# Designing a nanobody against Porphyromonas HigA

The target is the putative killer suppression protein HigA from Porphyromonas.

Target sequence: MIIEFDNSTIRKTCSSVANAVKAHGKIRADKLFLRLAQIKAANTEDEFKYLPGRFHQLKGSRIGQWSCSLDGNWRLIFRVELRDDGSYAVIIEVIDYH

Starting nanobody, numbered sequentially rather than by an antibody scheme: QVQLVESGGGLVQPGGSLRLSCAASGFTISSAAMGWYRQAPGKQRELVARFVFSEGAFYADSVKGRFTISGDNAKNTVYLQMNSLKPEDTAVYYCNAVAYGDGGGFGIYEYWGQGTQVTVSS

The two are predicted to dock like this:
């Protein structure tokens, strides 16, 4: 599916290896890019349940959003939008999930 | 230059075993989303297994318990061990990789091997 970024902060973080490492350190940045690769390779939302990385849909106030693991308690949050020209994964944030 | 080279396909009897290999060059499998897909004649290409190094694997229901995907980081190679083979497993098997931010240019790269034929027949 096509990757987009929800805001300028996450777009800058993901725009280069240097930016991601500066924001999150090497280990978390490597996982972030691995998760983005997994999301890009997926054609449908249903495929996420087949991926390593504890992909799951969120509930409550975050209904319609997905979570997947980075390092420790850190998560990548994104949503999927079905549009006329295909499925889009809109990357929202990297958060510490304590 | 990125390449994925599959090997290990062939003709095998029902109940037999084969081990497929996917040798990768131009990127590191530990930084990629690796997978095996298959396509039988006249059918759509379907997922067989996905692999993320150090995190585990997922399998299609039709192969779960019979097939095992694994990786050897030192050889930069992904394997598909196929046991208890059935005639319905007959297909061309493709290695797939999606890699991000490796090998000199920034971006997401998706790669496919040329495929290896697996035929399960008496």
């Amino acid at each position: 599916m096509i990757i987009e970024f929800d805001n300028s902060t996450i777009r800058k973080t993901c725009s280069s290896v240097a930016n991601a490492v500066k924001a999150h350190g090497k280990i978390r940045a490597d996982k972030l890019f691995l998760r983005l690769a997994q999301i890009k390779a997926a054609n449908t939302e249903d495929e996420f349940k087949y991926l390593p990385g504890r992909f799951h849909q969120l509930k409550g106030s975050r209904i319609g959003q997905w979570s997947c693991s980075l390092d420790g308690n850190w998560r990548l949050i994104f949503r999927v939008e079905l549009r006329d020209d295909g499925s889009y994964a809109v990357i929202i944030e990297v958060i510490d999930y304590h | 230059q990125v390449q994925l080279v599959e090997s290990g396909g062939g003709l095998v009897q029902p109940g037999g075993s084969l081990r497929l290999s996917c040798a990768a060059s131009g990127f590191t499998i530990s930084s990629a989303a690796m997978g095996w897909y298959r396509q039988a004649p006249g059918k759509q290409r379907e997922l067989v297994a996905r692999f993320v190094f150090s995190e585990g694997a997922f399998y299609a229901d039709s192969v779960k318990g019979r097939f095992t995907i694994s990786g050897d980081n030192a050889k930069n190679t992904v394997y598909l061990q196929m046991n208890s083979l059935k005639p319905e497993d007959t297909a061309v098997y493709y290695c797939n990789a999606v890699a991000y931010g490796d090998g000199g240019g920034f971006g997401i790269y998706e790669y496919w091997g040329q495929g290896t034929q697996v035929t399960v027949s008496s």

All structures and shifts in binding described here come from computation, not experiment.

## The edge of CDR3

Variant 1: The binder's Glu110 only grazes target Ala41. What does p.Glu110Asp do?

Result: Computed binding goes up sharply, and this becomes the current lead. Asp110 forms a salt bridge with target Lys40, while binder Arg50 gains contact with target Ala41. The shorter side chain probably places its negative charge better in this setting.

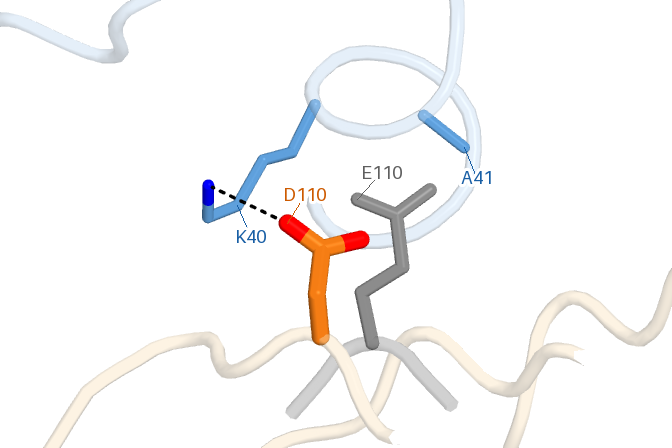
Binder change p.Glu110Asp beside target Lys40 and Ala41, with the old side chain gray, the new one orange and target residues blue. Dashes in these pictures mark polar contacts in a single prediction; some don't hold up in repeat predictions, and the text doesn't count them.

## Across the binding loops

Variant 2: Binder Ala33 rests on target Ala37 and Gln38, binder Phe58 meets target Tyr50, and binder Gly105 has no stable partner. How does p.Ala33Val + p.Phe58Tyr + p.Gly105Pro fare?

Result: It ranks worse, so the lead stays. Val33 keeps the same partners, neither Tyr58 nor Pro105 holds a lasting contact, and binder Tyr100 loses target Leu36. No single change can be blamed.

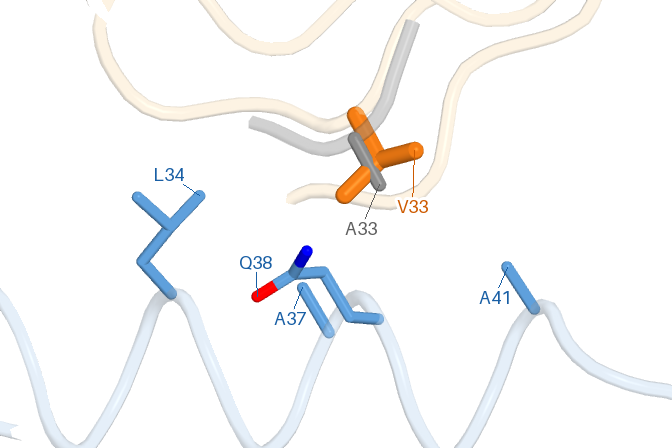
Binder change p.Ala33Val with target Leu34, Ala37, Gln38 and Ala41.

Variant 3: Binder Arg50 lies against target Ala41, hydrogen-bonds to its backbone and pairs with target Glu47, while binder Asp110 pairs with target Lys40. What follows from p.Arg50Thr + p.Asp110Met?

Result: The variant underperforms in silico and is dropped. The pose shifts: Thr50 merely brushes target Tyr50, Leu51 and Pro52, Met110 leans on target Ala41, and binder Ala33 and Val52 lose target Gln38. New nonpolar contacts apparently fail to make up for the lost charge pairs and packing.

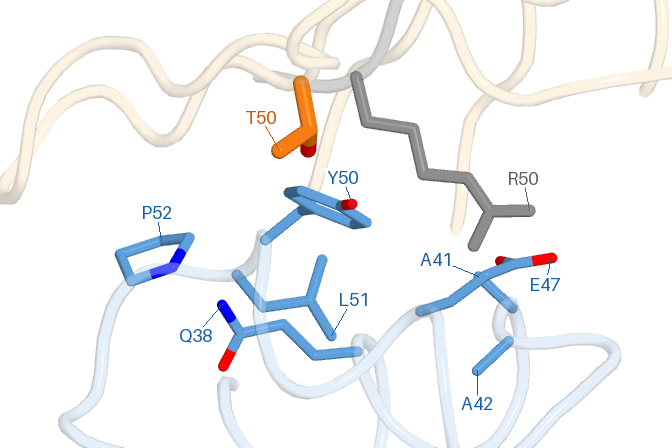
Binder change p.Arg50Thr with target Ala41, Glu47, Tyr50, Leu51 and Pro52.

Variant 4: In CDR3, binder Tyr100 sits against target Phe33 and Leu36. What happens with p.Tyr100Leu?

Result: Predicted binding is stronger, and Leu100 is carried forward. It keeps only target Phe33, so the gain does not come from extra contacts. A smaller, wholly nonpolar side chain may fit this hydrophobic helix face more comfortably.

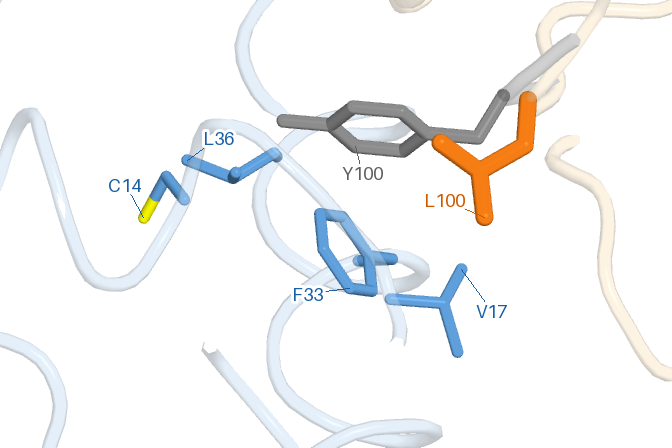
Binder change p.Tyr100Leu with target Cys14, Val17, Phe33 and Leu36.

Variant 5: In CDR2, binder Phe53 has no regular partner and binder Phe58 touches target Tyr50. How does p.Phe53Leu + p.Phe58Tyr compare?

Result: It ranks better, and both changes join the lead. Leu53 still makes no lasting contact, Tyr58 stays on target Tyr50, and binder Arg50 loses its salt bridge to target Glu47. These contacts do not explain the gain, and neither change is tested alone.

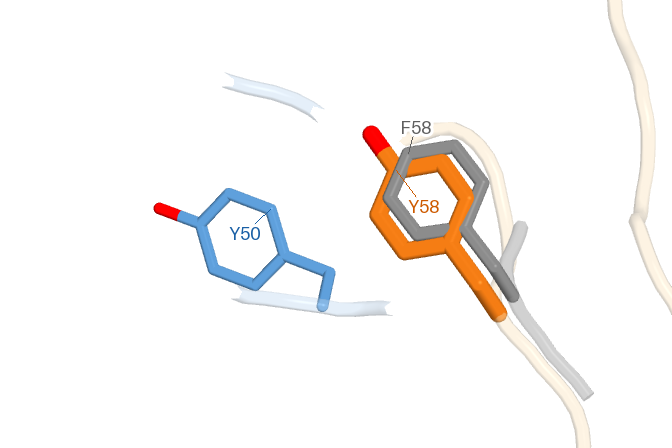
Binder change p.Phe58Tyr beside target Tyr50.

## Along the target's helices

Variant 6: Binder Phe106, in CDR3, nestles among target Ser15, Ser16, Val17 and Phe33. What is the effect of adding a hydroxyl with p.Phe106Tyr?

Result: Computed binding goes down steeply, and Phe106 stays. Tyr106 touches target Phe5 and Ser15, making a backbone-to-backbone hydrogen bond with the latter, but leaves target Ser16, Val17 and Phe33. The hydroxyl seems to displace the ring from a largely nonpolar seat. The return of binder Arg50's salt bridge does not compensate.

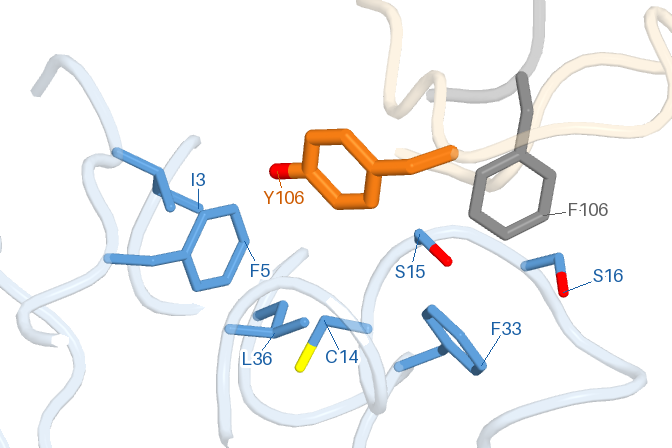
Binder change p.Phe106Tyr with target Phe5, Ser15, Ser16 and Phe33.

Variant 7: Binder Glu55 forms salt bridges with target Lys31 and Arg35 and touches target Pro52. Binder Leu100 meets target Phe33, and binder Ile108 covers target Leu36, Ala37 and Lys40. What comes of p.Glu55Gly + p.Leu100Glu + p.Ile108Val?

Result: The variant is much less likely to bind, by the model, and is set aside. No reliable pose emerges. Removing the salt bridges, putting a charge beside a hydrophobic patch and trimming a packing residue could each contribute.

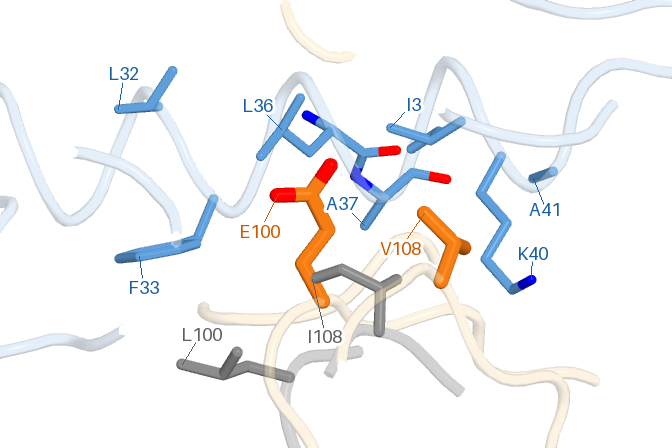
Binder changes p.Ile108Val and p.Leu100Glu, laid onto the earlier design's pose, with target Phe33, Leu36, Ala37 and Lys40.

Variant 8: In CDR1, binder Ala32 just reaches target Leu34. What does the larger side chain of p.Ala32Ile do?

Result: It ranks far worse and is not kept. Ile32 only skims target Leu34 and Ala37. Binder Ala33 loses target Ala37 and Gln38, and binder Ile108 also loses Ala37, although binder Tyr37 gains hydrogen bonds to target Glu47 and the Ala41 backbone. The added bulk may disturb how the loops sit on the helix.

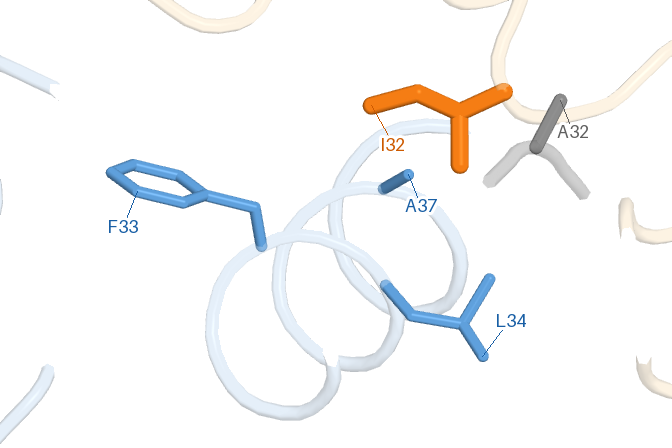
Binder change p.Ala32Ile with target Phe33, Leu34 and Ala37.

Variant 9: Binder Leu100 lies against target Phe33. How does the reversal p.Leu100Tyr fare in the current lead?

Result: Predicted binding is weaker, so leucine remains. Tyr100 touches target Phe33 and Leu36 and hydrogen-bonds to the backbone of target Cys14, but binder Ile108 loses target Ala37. As in variant 4, leucine does better with fewer contacts, perhaps because the ring crowds its neighbors.

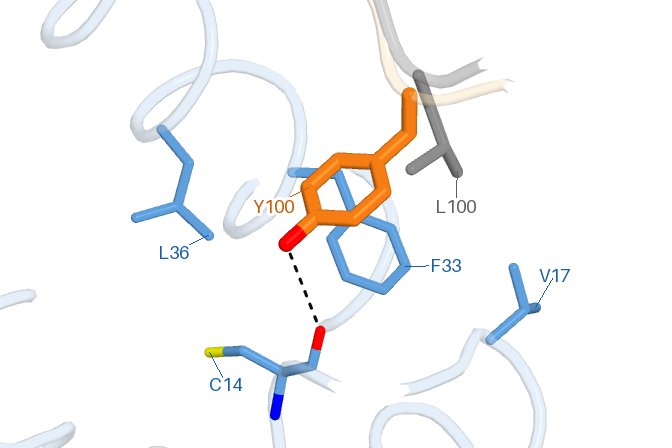
Binder change p.Leu100Tyr with target Cys14, Val17, Phe33 and Leu36.

Variant 10: Binder Ala32 has only its glancing contact with target Leu34. What about a more modest enlargement, p.Ala32Val?

Result: This underperforms badly in silico, and Ala32 stays. Val32 still only grazes target Leu34, and binder Arg50 regains target Glu47, so the contacts do not account for the drop. Both valine and isoleucine branch close to the backbone, which CDR1 may accommodate poorly here.

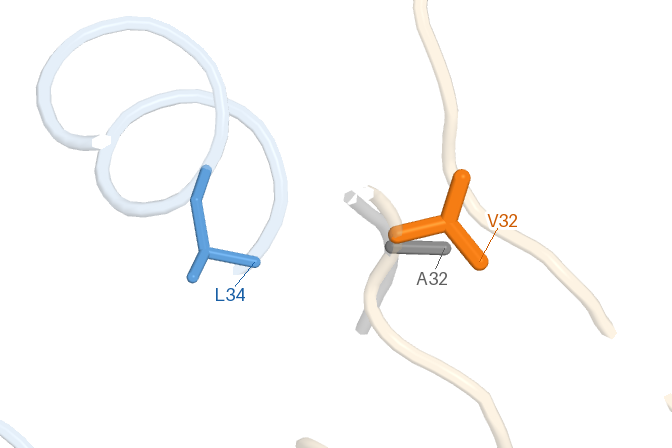
Binder change p.Ala32Val beside target Leu34.

## Around target Glu47 and Tyr50

Variant 11: In the current lead, binder Arg50 rests on target Ala41 without its earlier salt bridge. What happens with p.Arg50Ile?

Result: Computed binding goes down a long way, no dependable pose is found, and arginine is retained. Its reach and positive charge near target Glu47 probably matter even when the salt bridge is not seen. Neither isoleucine nor the earlier threonine offers those features.

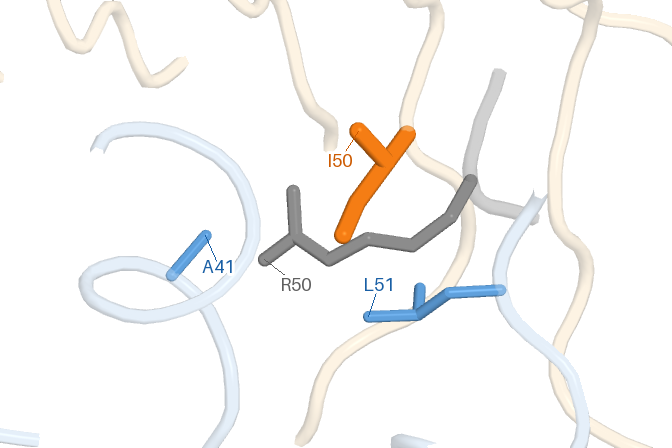
Binder change p.Arg50Ile with target Ala41 and Leu51.

Variant 12: Binder Tyr58 leans on target Tyr50. How does p.Tyr58Lys compare?

Result: It is far less likely to bind, by the model, and the lead is unchanged. Lys58 touches both target Tyr50 and Leu51, so lost contact is not the explanation. A flexible, positively charged side chain may be a poor match for this mostly nonpolar patch.

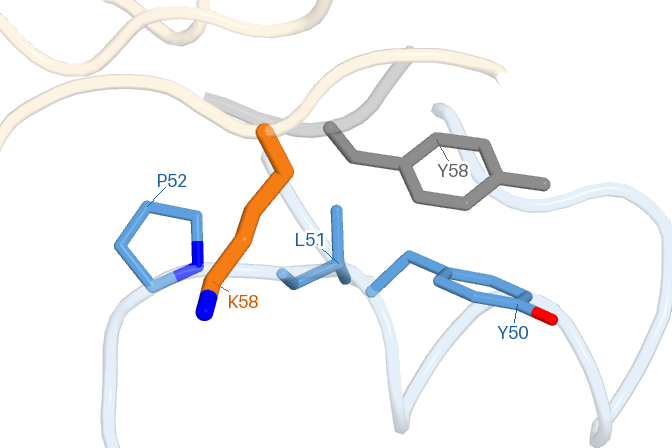
Binder change p.Tyr58Lys with target Tyr50, Leu51 and Pro52.

## CDR2 and CDR3 on the target's surface

Variant 13: Binder Tyr58 contacts target Tyr50, binder Leu100 contacts target Phe33, and binder Gly105 has no settled partner. What does p.Tyr58Phe + p.Leu100Tyr + p.Gly105Pro do?

Result: Predicted binding is much weaker, and none of the changes is kept. In a shifted pose, Phe58 adds target Leu51, Tyr100 adds target Val17, and Pro105 meets target Cys14 and Ser15. Binder Ala33, Glu55 and Val98 lose target Ala37, Pro52 and Lys40, respectively. Tyr100 alone costs less, so the other changes probably add to the penalty, perhaps through proline stiffening CDR3.

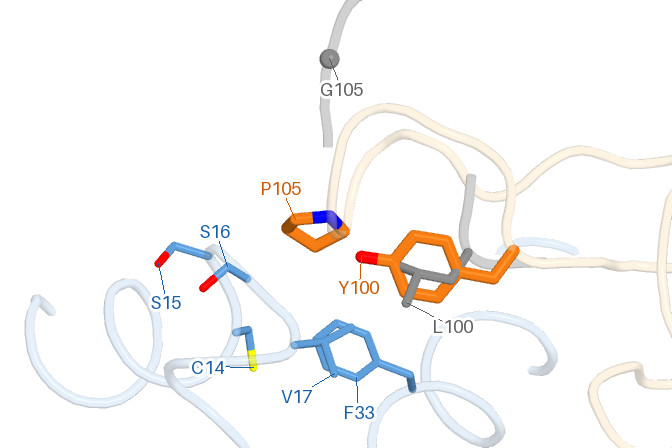
Binder changes p.Leu100Tyr and p.Gly105Pro with target Cys14, Ser15, Val17 and Phe33.

Variant 14: Binder Ile108 spans target Leu36, Ala37 and Lys40, while binder Asp110 now only brushes Lys40. What follows from p.Ile108Thr + p.Asp110Asn?

Result: The variant ranks far worse, yields no trustworthy pose and is discarded. Threonine brings polarity to a nonpolar contact, and asparagine removes the negative charge near target Lys40. Either or both could be responsible.

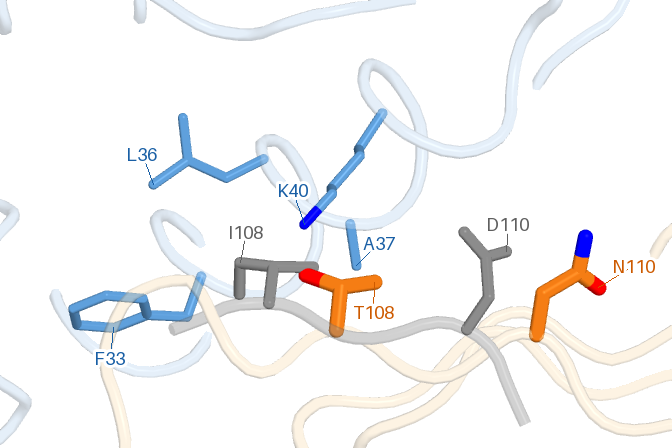
Binder changes p.Ile108Thr and p.Asp110Asn with target Phe33, Leu36, Ala37 and Lys40.

Variant 15: In CDR2, binder Gly56 lightly touches target Pro52. What is the effect of p.Gly56Leu?

Result: It underperforms by a wide margin in silico, so glycine stays. Leu56 only skims target Tyr50 and Pro52. Binder Glu55 loses its salt bridges to target Lys31 and Arg35, and binder Ala33 loses target Gln38. Glycine probably permits a loop shape that aims Glu55 at those positive charges.

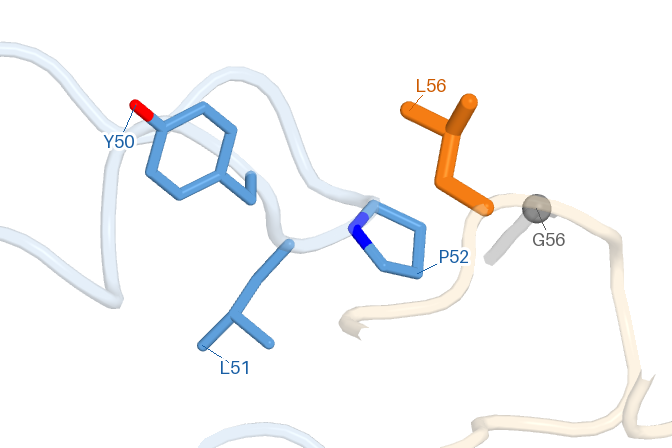
Binder change p.Gly56Leu with target Tyr50, Leu51 and Pro52.

Variant 16: Binder Tyr58 sits on target Tyr50, binder Ile108 on target Leu36, Ala37 and Lys40, and binder Asp110 grazes Lys40. How does p.Tyr58Thr + p.Ile108Leu + p.Asp110Glu fare?

Result: Computed binding goes up, and the variant becomes the current lead. Thr58 keeps target Tyr50, Leu108 keeps target Leu36 and Ala37, and Glu110 still only grazes target Lys40. Binder Tyr37, in the framework, gains a hydrogen bond to target Asn43, and binder Arg50 pairs with target Glu47 again. The combination may seat the binder better, but it does not show that returning to Glu110 helps in itself.

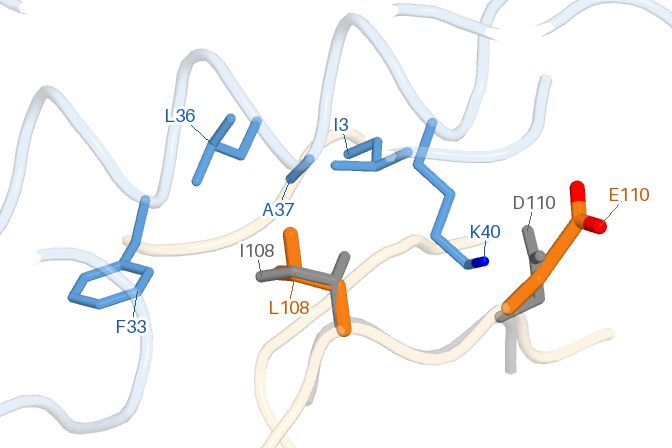
Binder changes p.Ile108Leu and p.Asp110Glu with target Phe33, Leu36, Ala37 and Lys40.

Variant 17: Binder Val52 fits against target Leu34, Gln38 and Pro52, binder Leu100 against target Phe33, and binder Leu108 against target Leu36 and Ala37. What comes of p.Val52Ala + p.Leu100Thr + p.Leu108Ala?

Result: Predicted binding is far weaker, with no credible pose, and the lead stands. Each change shrinks a hydrophobic side chain, so together they probably leave too little packing, though their shares cannot be separated.

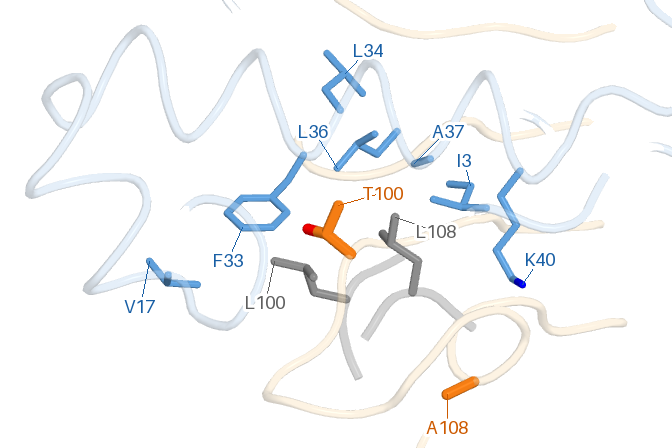
Binder changes p.Leu108Ala and p.Leu100Thr, laid onto the earlier design's pose, with target Phe33, Leu36 and Ala37.

Variant 18: Binder Leu108 lies on target Leu36 and Ala37. What does its isomer do in p.Leu108Ile?

Result: It ranks worse, and leucine stays. Ile108 adds contact with target Lys40, but binder Tyr37 loses its hydrogen bond to target Asn43. The side chains are the same size, so shape is the likely cause, which suggests that Leu108 contributes to the gain in variant 16.

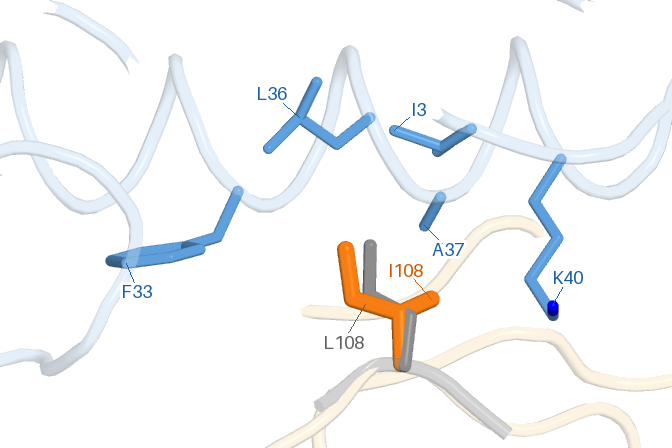
Binder change p.Leu108Ile with target Leu36, Ala37 and Lys40.

## The whole interface

The best design overall is variant 16, which differs from the start by p.Phe53Leu + p.Phe58Thr + p.Tyr100Leu + p.Ile108Leu. It ranks far better than the starting nanobody, and its interface is predicted with confidence.

Final sequence: QVQLVESGGGLVQPGGSLRLSCAASGFTISSAAMGWYRQAPGKQRELVARFVLSEGATYADSVKGRFTISGDNAKNTVYLQMNSLKPEDTAVYYCNAVALGDGGGFGLYEYWGQGTQVTVSS

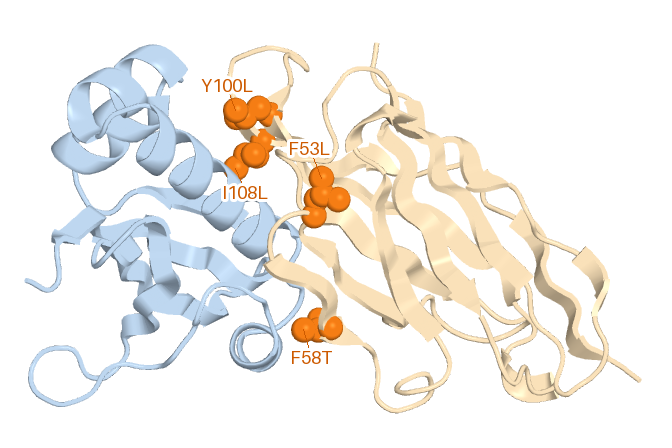
The final complex, with the target pale blue, the binder pale orange and side chains that differ from the start as orange spheres.

The predictions favor well-fitted hydrophobic side chains along the target's helices. In CDR3, that means binder Phe106 against target Ser15, Ser16, Val17 and Phe33, binder Leu100 on target Phe33, and binder Leu108 on target Leu36 and Ala37. Binder Ala33, Val52 and Val98 extend this packing over target Leu34, Ala37, Gln38 and Ala41.

Complementary polar groups complete the modelled interface: binder Glu55 facing target Lys31 and Arg35, binder Arg50 reaching target Ala41 and Glu47, and binder Tyr37 bonding to target Asn43. Binder position 110 appears to suit an acid near target Lys40; aspartate does better in the only direct comparison, although the best design carries glutamate. Binder position 58, beside target Tyr50, accepts uncharged side chains, whether aromatic or as small as threonine.

On the binder, the predictions argue against enlarging Ala32 or Gly56, replacing Arg50 with a shorter neutral residue, placing lysine at 58 or tyrosine at 100 or 106, and shrinking several hydrophobic residues at once. They favor a good fit that preserves neighboring interactions over simply adding contacts.